# A nanobody against ribosomal RNA small subunit methyltransferase G

One valine in a strand of this clostridial enzyme offers a binder two holds: a backbone for hydrogen bonding and a side chain for nonpolar contact. The target is ribosomal RNA small subunit methyltransferase G, and the binder is a nanobody. Every structure and outcome here is a computer prediction, and none is a measurement.

Target sequence: MNFKEKIKNITENYGFNLNNSQIELFERYYEDLIETNKIHNLTTITEENDVIFKHFLDSILPVKLFKDNLKIIDIGCGAGFPSIPLKIINNTLNITAIDSVNKKIDFVSTEIKKLGISSGFDAIHTRIEDLAKNSTYREQFDYVISRALAKIRTNIEYSAPFLKQNGLIICYKGNNYLEELSESENALKGLNCKVIDIKEYYISEIDAKRYIIIIKKIGKTPNKYPRSGNKPRLSPL

Starting nanobody: QVQLQESGGGLVQPGGSLRLSCAASGSISNLIFVGWYRQPPGKQREWVATILRSGSLVYADSVKGRFAISRDNAKNTVYLQMNDLKPEDTAVYYCNAFKGSRNSWGQGTQVTVSS

This is the structural model for those sequences.
């Protein structure tokens, strides 16, 4: 079974009906990712089936949360997950993808042009803390999304400053989310955020549970956040 | 703030069973999750089992297949059925509830598994 047949069949099992254009984009993205990864070590997940399940499907499982035309920032986007798969599925999304690692942003910037999805999609090489203090980006987004960024308590401090009032943090998490939430009470209170839902997804082919933690900004983010000097990671709230 | 009160702890032989109950002062049906933690002697509190709002059940590996969490929304009560108890299950068991901002905790109930 070739890549196109695999991704079409796999995603149909999860309720997706990808058109031929979308399938072609995923195939090209896979090929470009693997080729560039030979040089730049963008991801440790390179086997075809694993990329389909652990990167592509994993990214798009919560797509029903993403209404048309949302303004989204992906913090710590890496090689473009979850933002590139989400954009392939819903081309109306307005995405800013950021990462502090230049080689990853170079790949994403080039890739979105190659795939023809760069309209409404920017990739920026920056630290989260720096961009969050820039008035062009601070408090401008409907959603902040992240995968494999940090524990939830740190993620909240990095995310809340980007959100409009009532905006959502969408955290892609695995099995440790409850432990991370038990550590997050100070961050939730200090950043004026509240968990409003937890969505659970099961990927049967790899026997994996995935969780989407949905956190709402319910009040103003104090200007001191996010703290500078890598403090959200080194001395979390 | 939801107030929680555990009961049903005690002394039991290895291989035995206990059922813990947790009565809540208010509605549990709208909470993000409800569940159980435990604190073994001299150790930090550790997660045991959780029921998400959706009804999904999640268990720590150390208790999977032996413990069963359930709830009765009409009675605002959470249960933990503990079967095939082992000495390492000895702990104070705490009920918890999460509304989205902070956890509410009960006072705890002692479970001791000893021959």
């Amino acid at each position: 079974m070739n890549f196109k047949e695999k991704i079409k069949n796999i995603t149909e099992n999860y309720g997706f009906n990808l058109n031929n254009s979308q399938i072609e984009l995923f195939e090209r993205y896979y090929e470009d990712l693997i080729e560039t990864n030979k040089i730049h070590n963008l991801t440790t997940i390179t086997e075809e089936n694993d990329v389909i399940f652990k990167h592509f499907l994993d990214s798009i499982l919560p797509v029903k949360l993403f209404k048309d035309n949302l303004k989204i920032i992906d913090i710590g986007c890496g090689a473009g997950f979850p933002s590139i798969p989400l954009k392939i599925i819903n081309n109306t999304l307005n995405i800013t993808a950021i990462d502090s690692v230049n080689k990853k942003i170079d790949f994403v910037s080039t890739e979105i042009k190659k795939l023809g999805i760069s309209s409404g999609f920017d990739a920026i090489h920056t630290r989260i803390e720096d961009l969050a203090k820039n008035s062009t980006y601070r408090e401008q987004f409907d959603y902040v999304i992240s995968r494999a960024l940090a524990k939830i308590r740190t993620n909240i401090e990095y995310s809340a400053p980007f959100l409009k009032q009532n905006g959502l943090i969408i955290c892609y998490k695995g099995n440790n989310y409850l432990e991370e939430l038990s550590e997050s009470e100070n961050a939730l209170k200090g950043l004026n955020c509240k968990v409003i839902d937890i969505k659970e997804y099961y990927i049967s082919e790899i026997d994996a549970k995935r969780y989407i933690i949905i956190i709402k900004k319910i009040g103003k983010t104090p200007n001191k956040y996010p703290r500078s000097g890598n403090k959200p990671r080194l001395s979390p709230l | 703030q939801v107030q929680l009160q555990e009961s049903g702890g005690g002394l039991v032989q290895p291989g035995g069973s206990l059922r813990l109950s947790c009565a809540a002062s208010g509605s549990i049906s709208n909470l993000i999750f409800v569940g159980w933690y435990r604190q073994p002697p001299g150790k930090q509190r550790e997660w045991v089992a959780t029921i998400l709002r959706s009804g999904s059940l999640v268990y720590a590996d150390s208790v999977k297949g032996r413990f069963a969490i359930s709830r009765d929304n009409a009675k605002n009560t959470v249960y933990l059925q503990m079967n095939d108890l082992k000495p390492e299950d000895t702990a104070v068991y705490y009920c918890n509830a999460f509304k989205g901002s902070r956890n509410s905790w009960g006072q705890g109930t002692q479970v001791t598994v000893s021959s």

Numbering runs sequentially along each chain, without an antibody scheme. That valine is the target's Val195, and nearby lie its helical Leu178 and Glu185. Each step mutates the nanobody and is compared with the incumbent, the best design so far.

## Step 1

Problem: What do Ile32Asn in CDR1 and Val58Asp in CDR2 do?

Solution: The pair is predicted to be neutral and is not kept. Asn32 hydrogen-bonds to the backbone of target Val195 but gives up isoleucine's contacts with Ile196 and Ile198. Asp58 gains a salt bridge to target Lys209 and a hydrogen bond to Tyr211. Gains and losses may cancel.

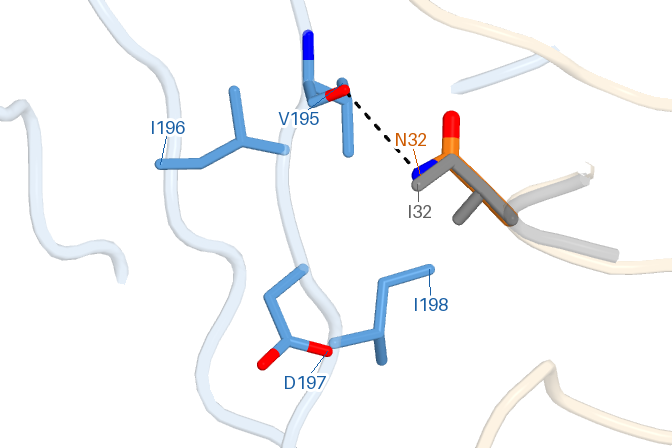
Ile32Asn beside target Val195 to Ile198, with the old side chain gray, the new one orange and target residues blue. Each close-up shows one of several predicted models, with close polar atoms joined by dashes; the text follows the consensus of the predictions, so the two can differ.

## Step 2

Problem: How does Phe33Leu in CDR1 fare?

Solution: Predicted binding is weaker. Leucine still meets target Leu178 and Ile198, but the binder's Ile32 loses Val195 and its Leu52 loses Ile198. The cost may lie in these neighboring shifts.

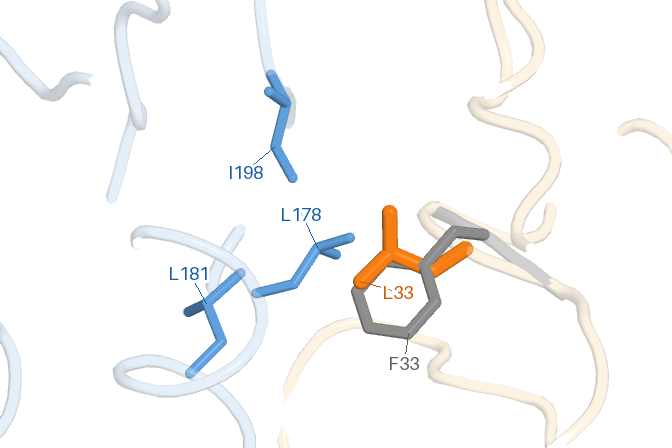
Phe33Leu with target Leu178, Leu181 and Ile198.

## Step 3

Problem: What follows from Ile32Tyr with Asn103Lys in CDR3?

Solution: The variant is a far poorer predicted binder, with no reliable placement on the target. Ile32 had rested against target Val195, Ile196 and Ile198, while Asn103 had hydrogen-bonded to Glu185. Either mutation could be responsible.

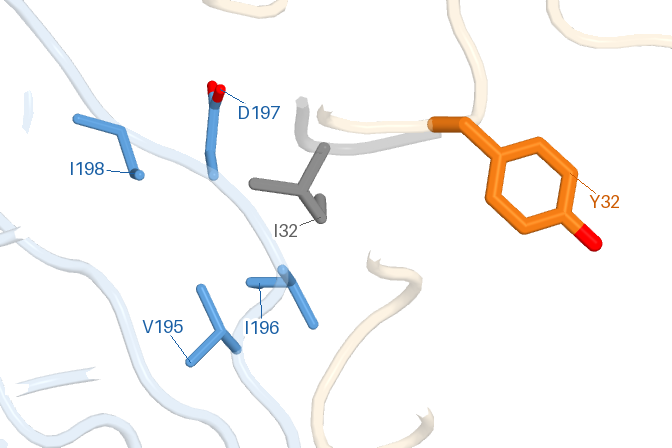
Ile32Tyr, laid onto the incumbent's pose, with target Val195 to Ile198.

## Step 4

Problem: What happens when Arg102Glu reverses a charge in CDR3?

Solution: The mutation is predicted to be beneficial, giving a new incumbent. Arginine lay against target Glu185. Glutamate stays near that like charge but forms a salt bridge with target Lys189, which plausibly outweighs the repulsion. The binder's Ser54 also gains a hydrogen bond to Glu200.

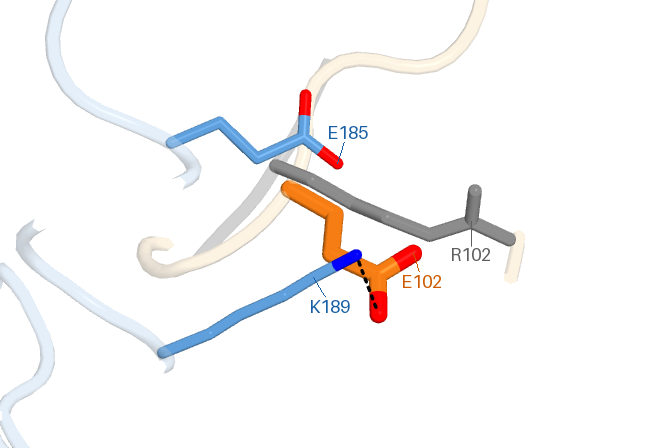
Arg102Glu with target Glu185 and Lys189.

## Step 5

Problem: What comes of Ile32Val with Glu102Leu?

Solution: Predicted binding is much weaker, and the pose is uncertain. Valine shortens the side chain facing the target's strand, and leucine cannot form a salt bridge with target Lys189. Their costs cannot be separated.

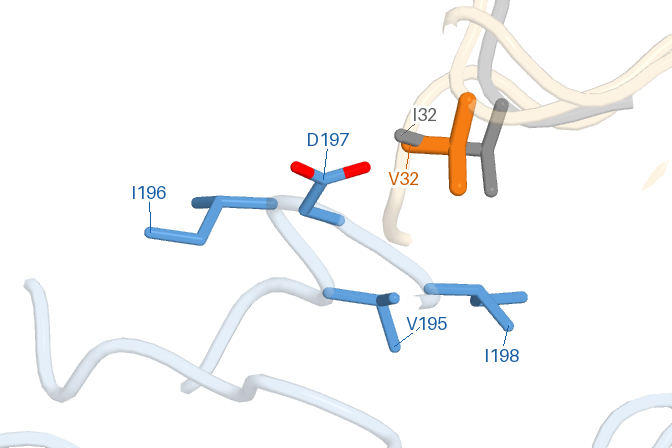
Ile32Val with target Val195 to Ile198.

## Step 6

Problem: How does CDR2 respond to Leu52Asp and Arg53Phe?

Solution: Together they are predicted to be very harmful, leaving no dependable pose. Leu52 had touched target Glu200, where aspartate might be repelled. Arg53 had made a hydrogen bond to the target's Ile196 backbone and a salt bridge to Asp197, and a phenyl ring can supply neither.

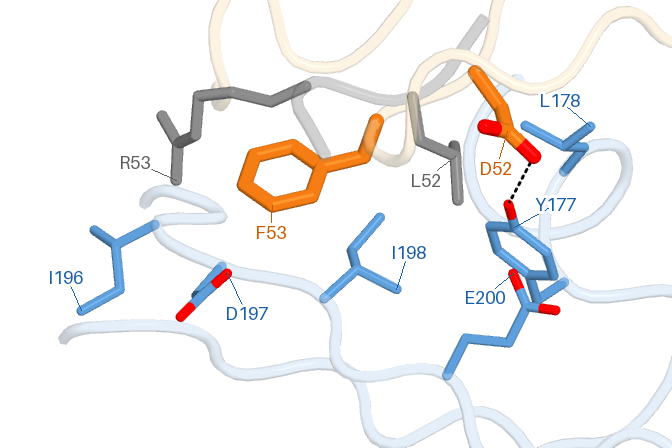
Leu52Asp and Arg53Phe near target Ile196, Asp197 and Glu200.

## Step 7

Problem: What about Arg53Lys with Ser101Trp in CDR3?

Solution: This is a much poorer predicted binder. Tryptophan turns serine's glancing contacts into packing against target Leu188, Lys194 and Ile218. However, Lys53 loses arginine's bonds, and the binder's Leu52 and Ser54 leave Glu200. The bulky ring may displace the nanobody, though neither mutation is isolated.

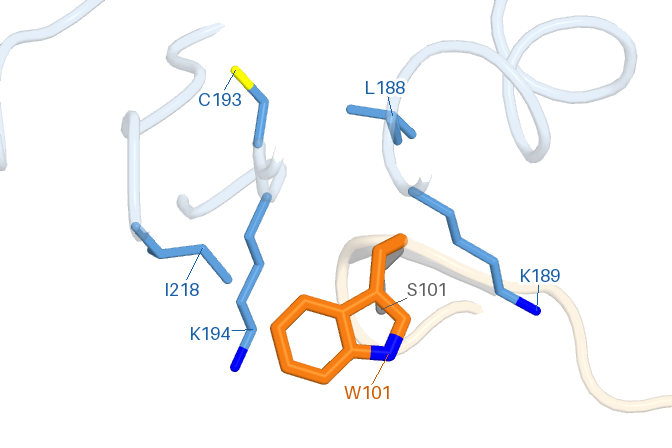
Ser101Trp among target Leu188, Lys194 and Ile218.

## Step 8

Problem: What does one methyl group, Gly100Ala in CDR3, change?

Solution: It is predicted to be strongly deleterious, and no trustworthy complex emerges. Gly100 had hydrogen-bonded backbone to backbone with target Val195. That close approach may depend on glycine's small size or flexibility.

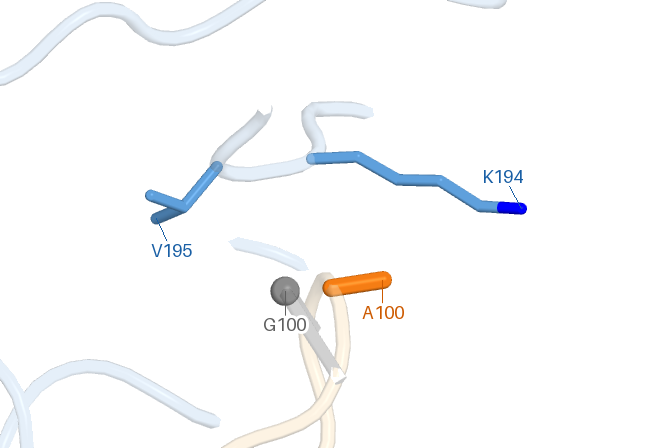
Gly100Ala beside target Lys194 and Val195.

## Step 9

Problem: How do Arg53Tyr and, in CDR3, Phe98Ile fare?

Solution: Predicted binding is far weaker, with the placement unresolved. Tyrosine cannot replace the salt bridge to target Asp197, and isoleucine removes the ring that lay against target Leu188 and Val195. Either loss might matter.

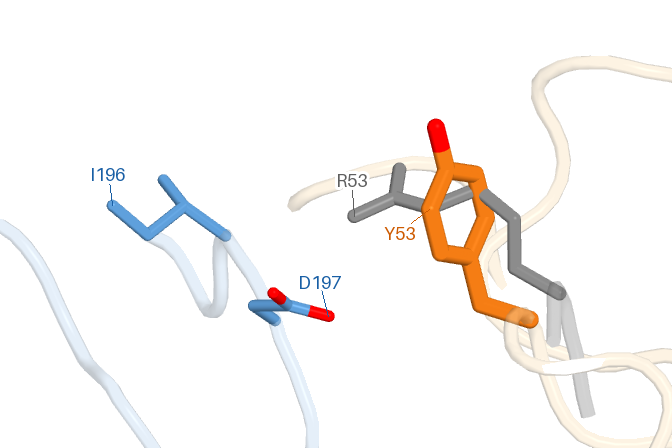
Arg53Tyr, laid onto the incumbent's pose, with target Ile196 and Asp197.

## Step 10

Problem: What results from Val58Glu with Lys99Asp in CDR3?

Solution: The variant is a better predicted binder, and both mutations carry forward. Val58 only grazed target Tyr177, whereas glutamate forms a salt bridge with Lys209 and a hydrogen bond with Tyr211, despite nearby Glu200. Position 99 merely brushes target Lys194 and Val195, before and after. The contacts point to Glu58, but removing a positive charge near Lys194 could also help.

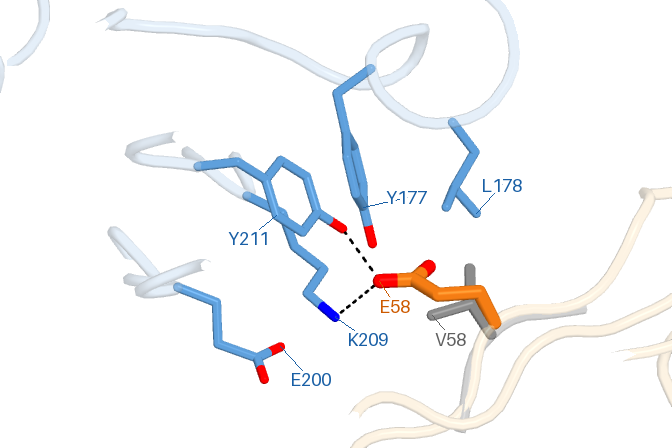
Val58Glu with target Tyr177, Glu200, Lys209 and Tyr211.

## Step 11

Problem: What is the effect of Ser54Tyr in CDR2?

Solution: It is predicted to be harmful. Serine's hydrogen bond to target Glu200 gives way to a ring resting against Asp197. A small hydrogen-bond donor seems to suit this acidic patch better.

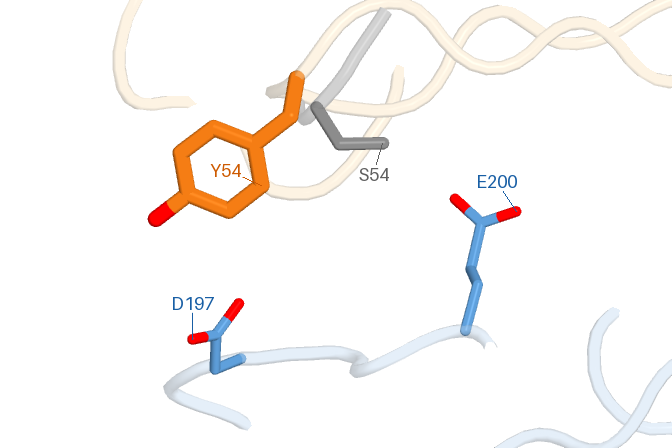
Ser54Tyr with target Asp197 and Glu200.

## Step 12

Problem: Does Thr50Leu in CDR2 make a difference?

Solution: Predicted binding is about the same, so the incumbent stays. Both side chains touch target Leu178. The binder loses the salt bridge from Glu58 and the backbone hydrogen bond from Asn103, and the contacts do not explain why this costs so little.

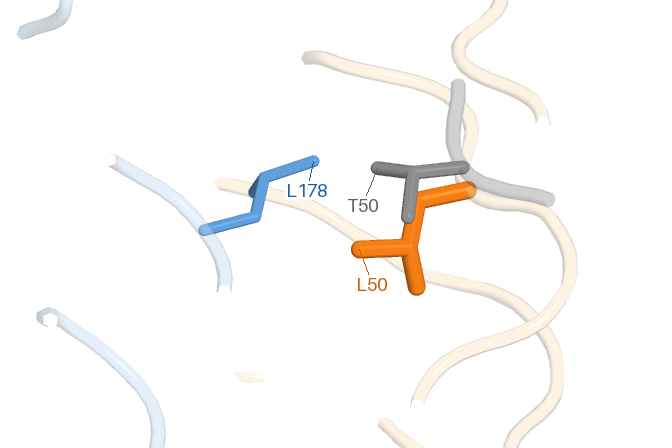
Thr50Leu beside target Leu178.

## Step 13

Problem: What happens when Phe33Leu is paired with Asn103Phe?

Solution: The pair is predicted to be helpful and joins the incumbent. Position 33 still touches target Leu178. Phe103 keeps the backbone hydrogen bond to target Glu185 and lays its ring along helical Leu181, Ser182 and Glu185. Since Phe33Leu alone was predicted to be harmful, the ring is the likelier cause, although the background has changed since step 2.

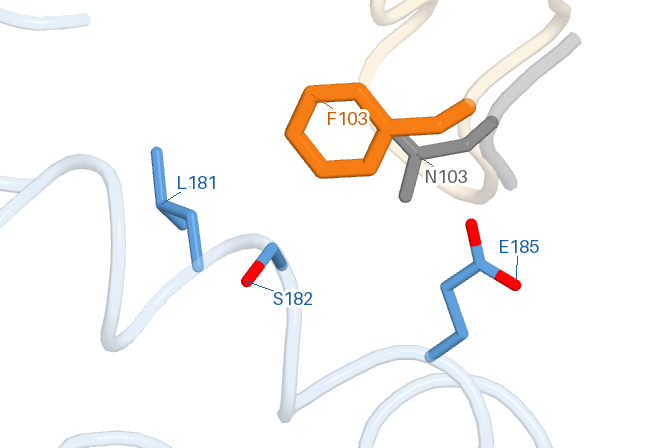
Asn103Phe with target Leu181, Ser182 and Glu185.

## Step 14

Problem: What do Ser56Ile in CDR2 and Gly100Asn do together?

Solution: They make a poorer predicted binder. Ile56 touches target Glu200 but lacks serine's hydrogen bond. Asn100 keeps the backbone pairing with target Val195, adds another hydrogen bond there and meets Lys194. Meanwhile the binder's Glu102 sits close to the like-charged Glu185, a possible cost.

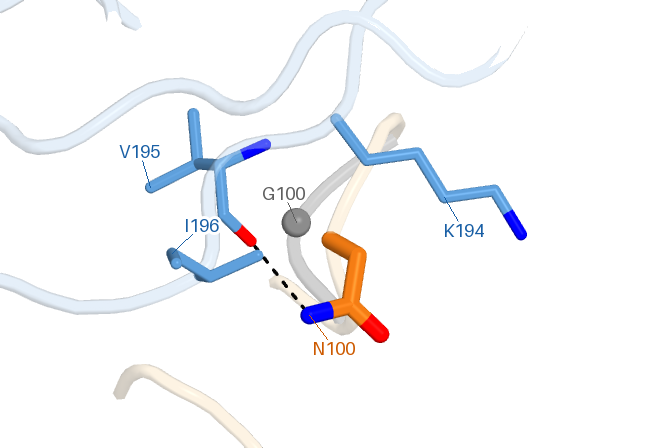
Gly100Asn with target Lys194, Val195 and Ile196.

## Step 15

Problem: And Gly100Arg on its own?

Solution: Predicted binding is weaker. The backbone bond survives, and arginine lies against target Lys194 and Val195, but the binder's Phe98 loses Leu188 and Glu102 again nears Glu185. With the alanine and asparagine variants, this suggests that a side chain here disturbs the loop.

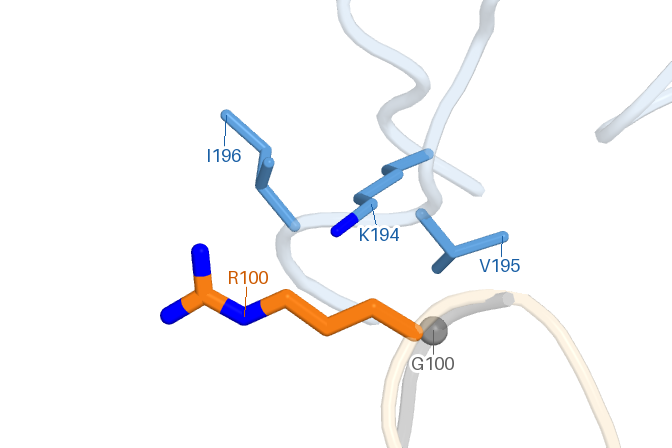
Gly100Arg with target Lys194, Val195 and Ile196.

## Step 16

Problem: How does Ser56Asn fare?

Solution: It is predicted to be harmless but brings no gain, and is not kept. Asparagine touches target Glu200 without serine's hydrogen bond, so that bond appears dispensable.

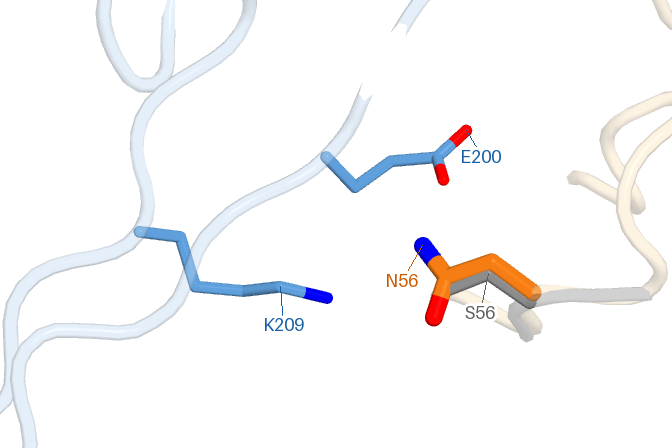
Ser56Asn with target Glu200 and Lys209.

## Step 17

Problem: What comes of Leu33Tyr with Arg53Lys?

Solution: The combination is predicted to be neutral, leaving the incumbent in place. Tyr33 keeps contact with target Leu178, while Lys53 gives up the bonds to Ile196 and Asp197. New contacts from the binder's Thr50 and Glu58 to Leu178, and from Leu52 to Tyr177, may compensate. Arg53 is therefore not essential in every background.

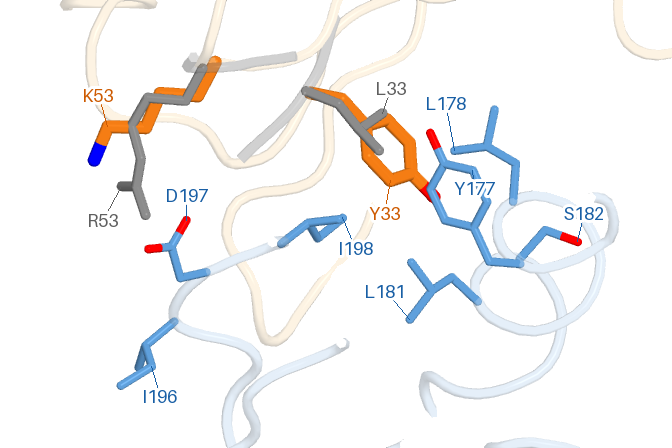
Leu33Tyr and Arg53Lys with target Leu178, Ile196 and Asp197.

## The best design and its interface

The best design comes from step 13 and carries Phe33Leu, Val58Glu, Lys99Asp, Arg102Glu and Asn103Phe. It is a far better predicted binder than the start, with a confidently modelled interface.

Final nanobody: QVQLQESGGGLVQPGGSLRLSCAASGSISNLILVGWYRQPPGKQREWVATILRSGSLEYADSVKGRFAISRDNAKNTVYLQMNDLKPEDTAVYYCNAFDGSEFSWGQGTQVTVSS

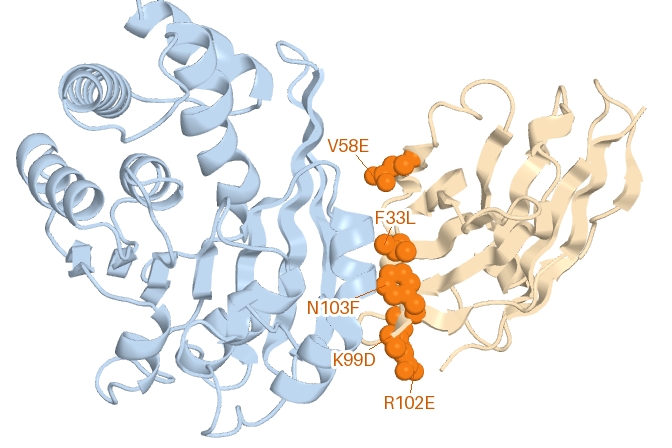
The final complex, with the target pale blue, the binder pale orange and the mutated side chains as orange spheres.

Along the target's strand, the predictions favor glycine at binder position 100, paired with the Val195 backbone. Beside it, nonpolar Ile32 covers Val195, Ile196 and Ile198, and Phe98 spans Val195 and the helix. On that helix they favor an aromatic ring at 103 and hydrophobic cover for Leu178, supplied by Leu33 and framework Trp47.

At the polar edge they favor glutamate at 58 for target Lys209 and Tyr211, and a small donor at 54 for Glu200. Arg53 complements Asp197, though lysine is tolerated alongside Tyr33. Glutamate is preferred to arginine at 102, although its salt bridge to Lys189 is absent from the final model. Positions 50 and 56 allow some variation.

The predictions argue against a side chain at 100 and a bulky ring at 54. Less firmly, because these came only in pairs, they discourage aromatics at 32, 53 and 101.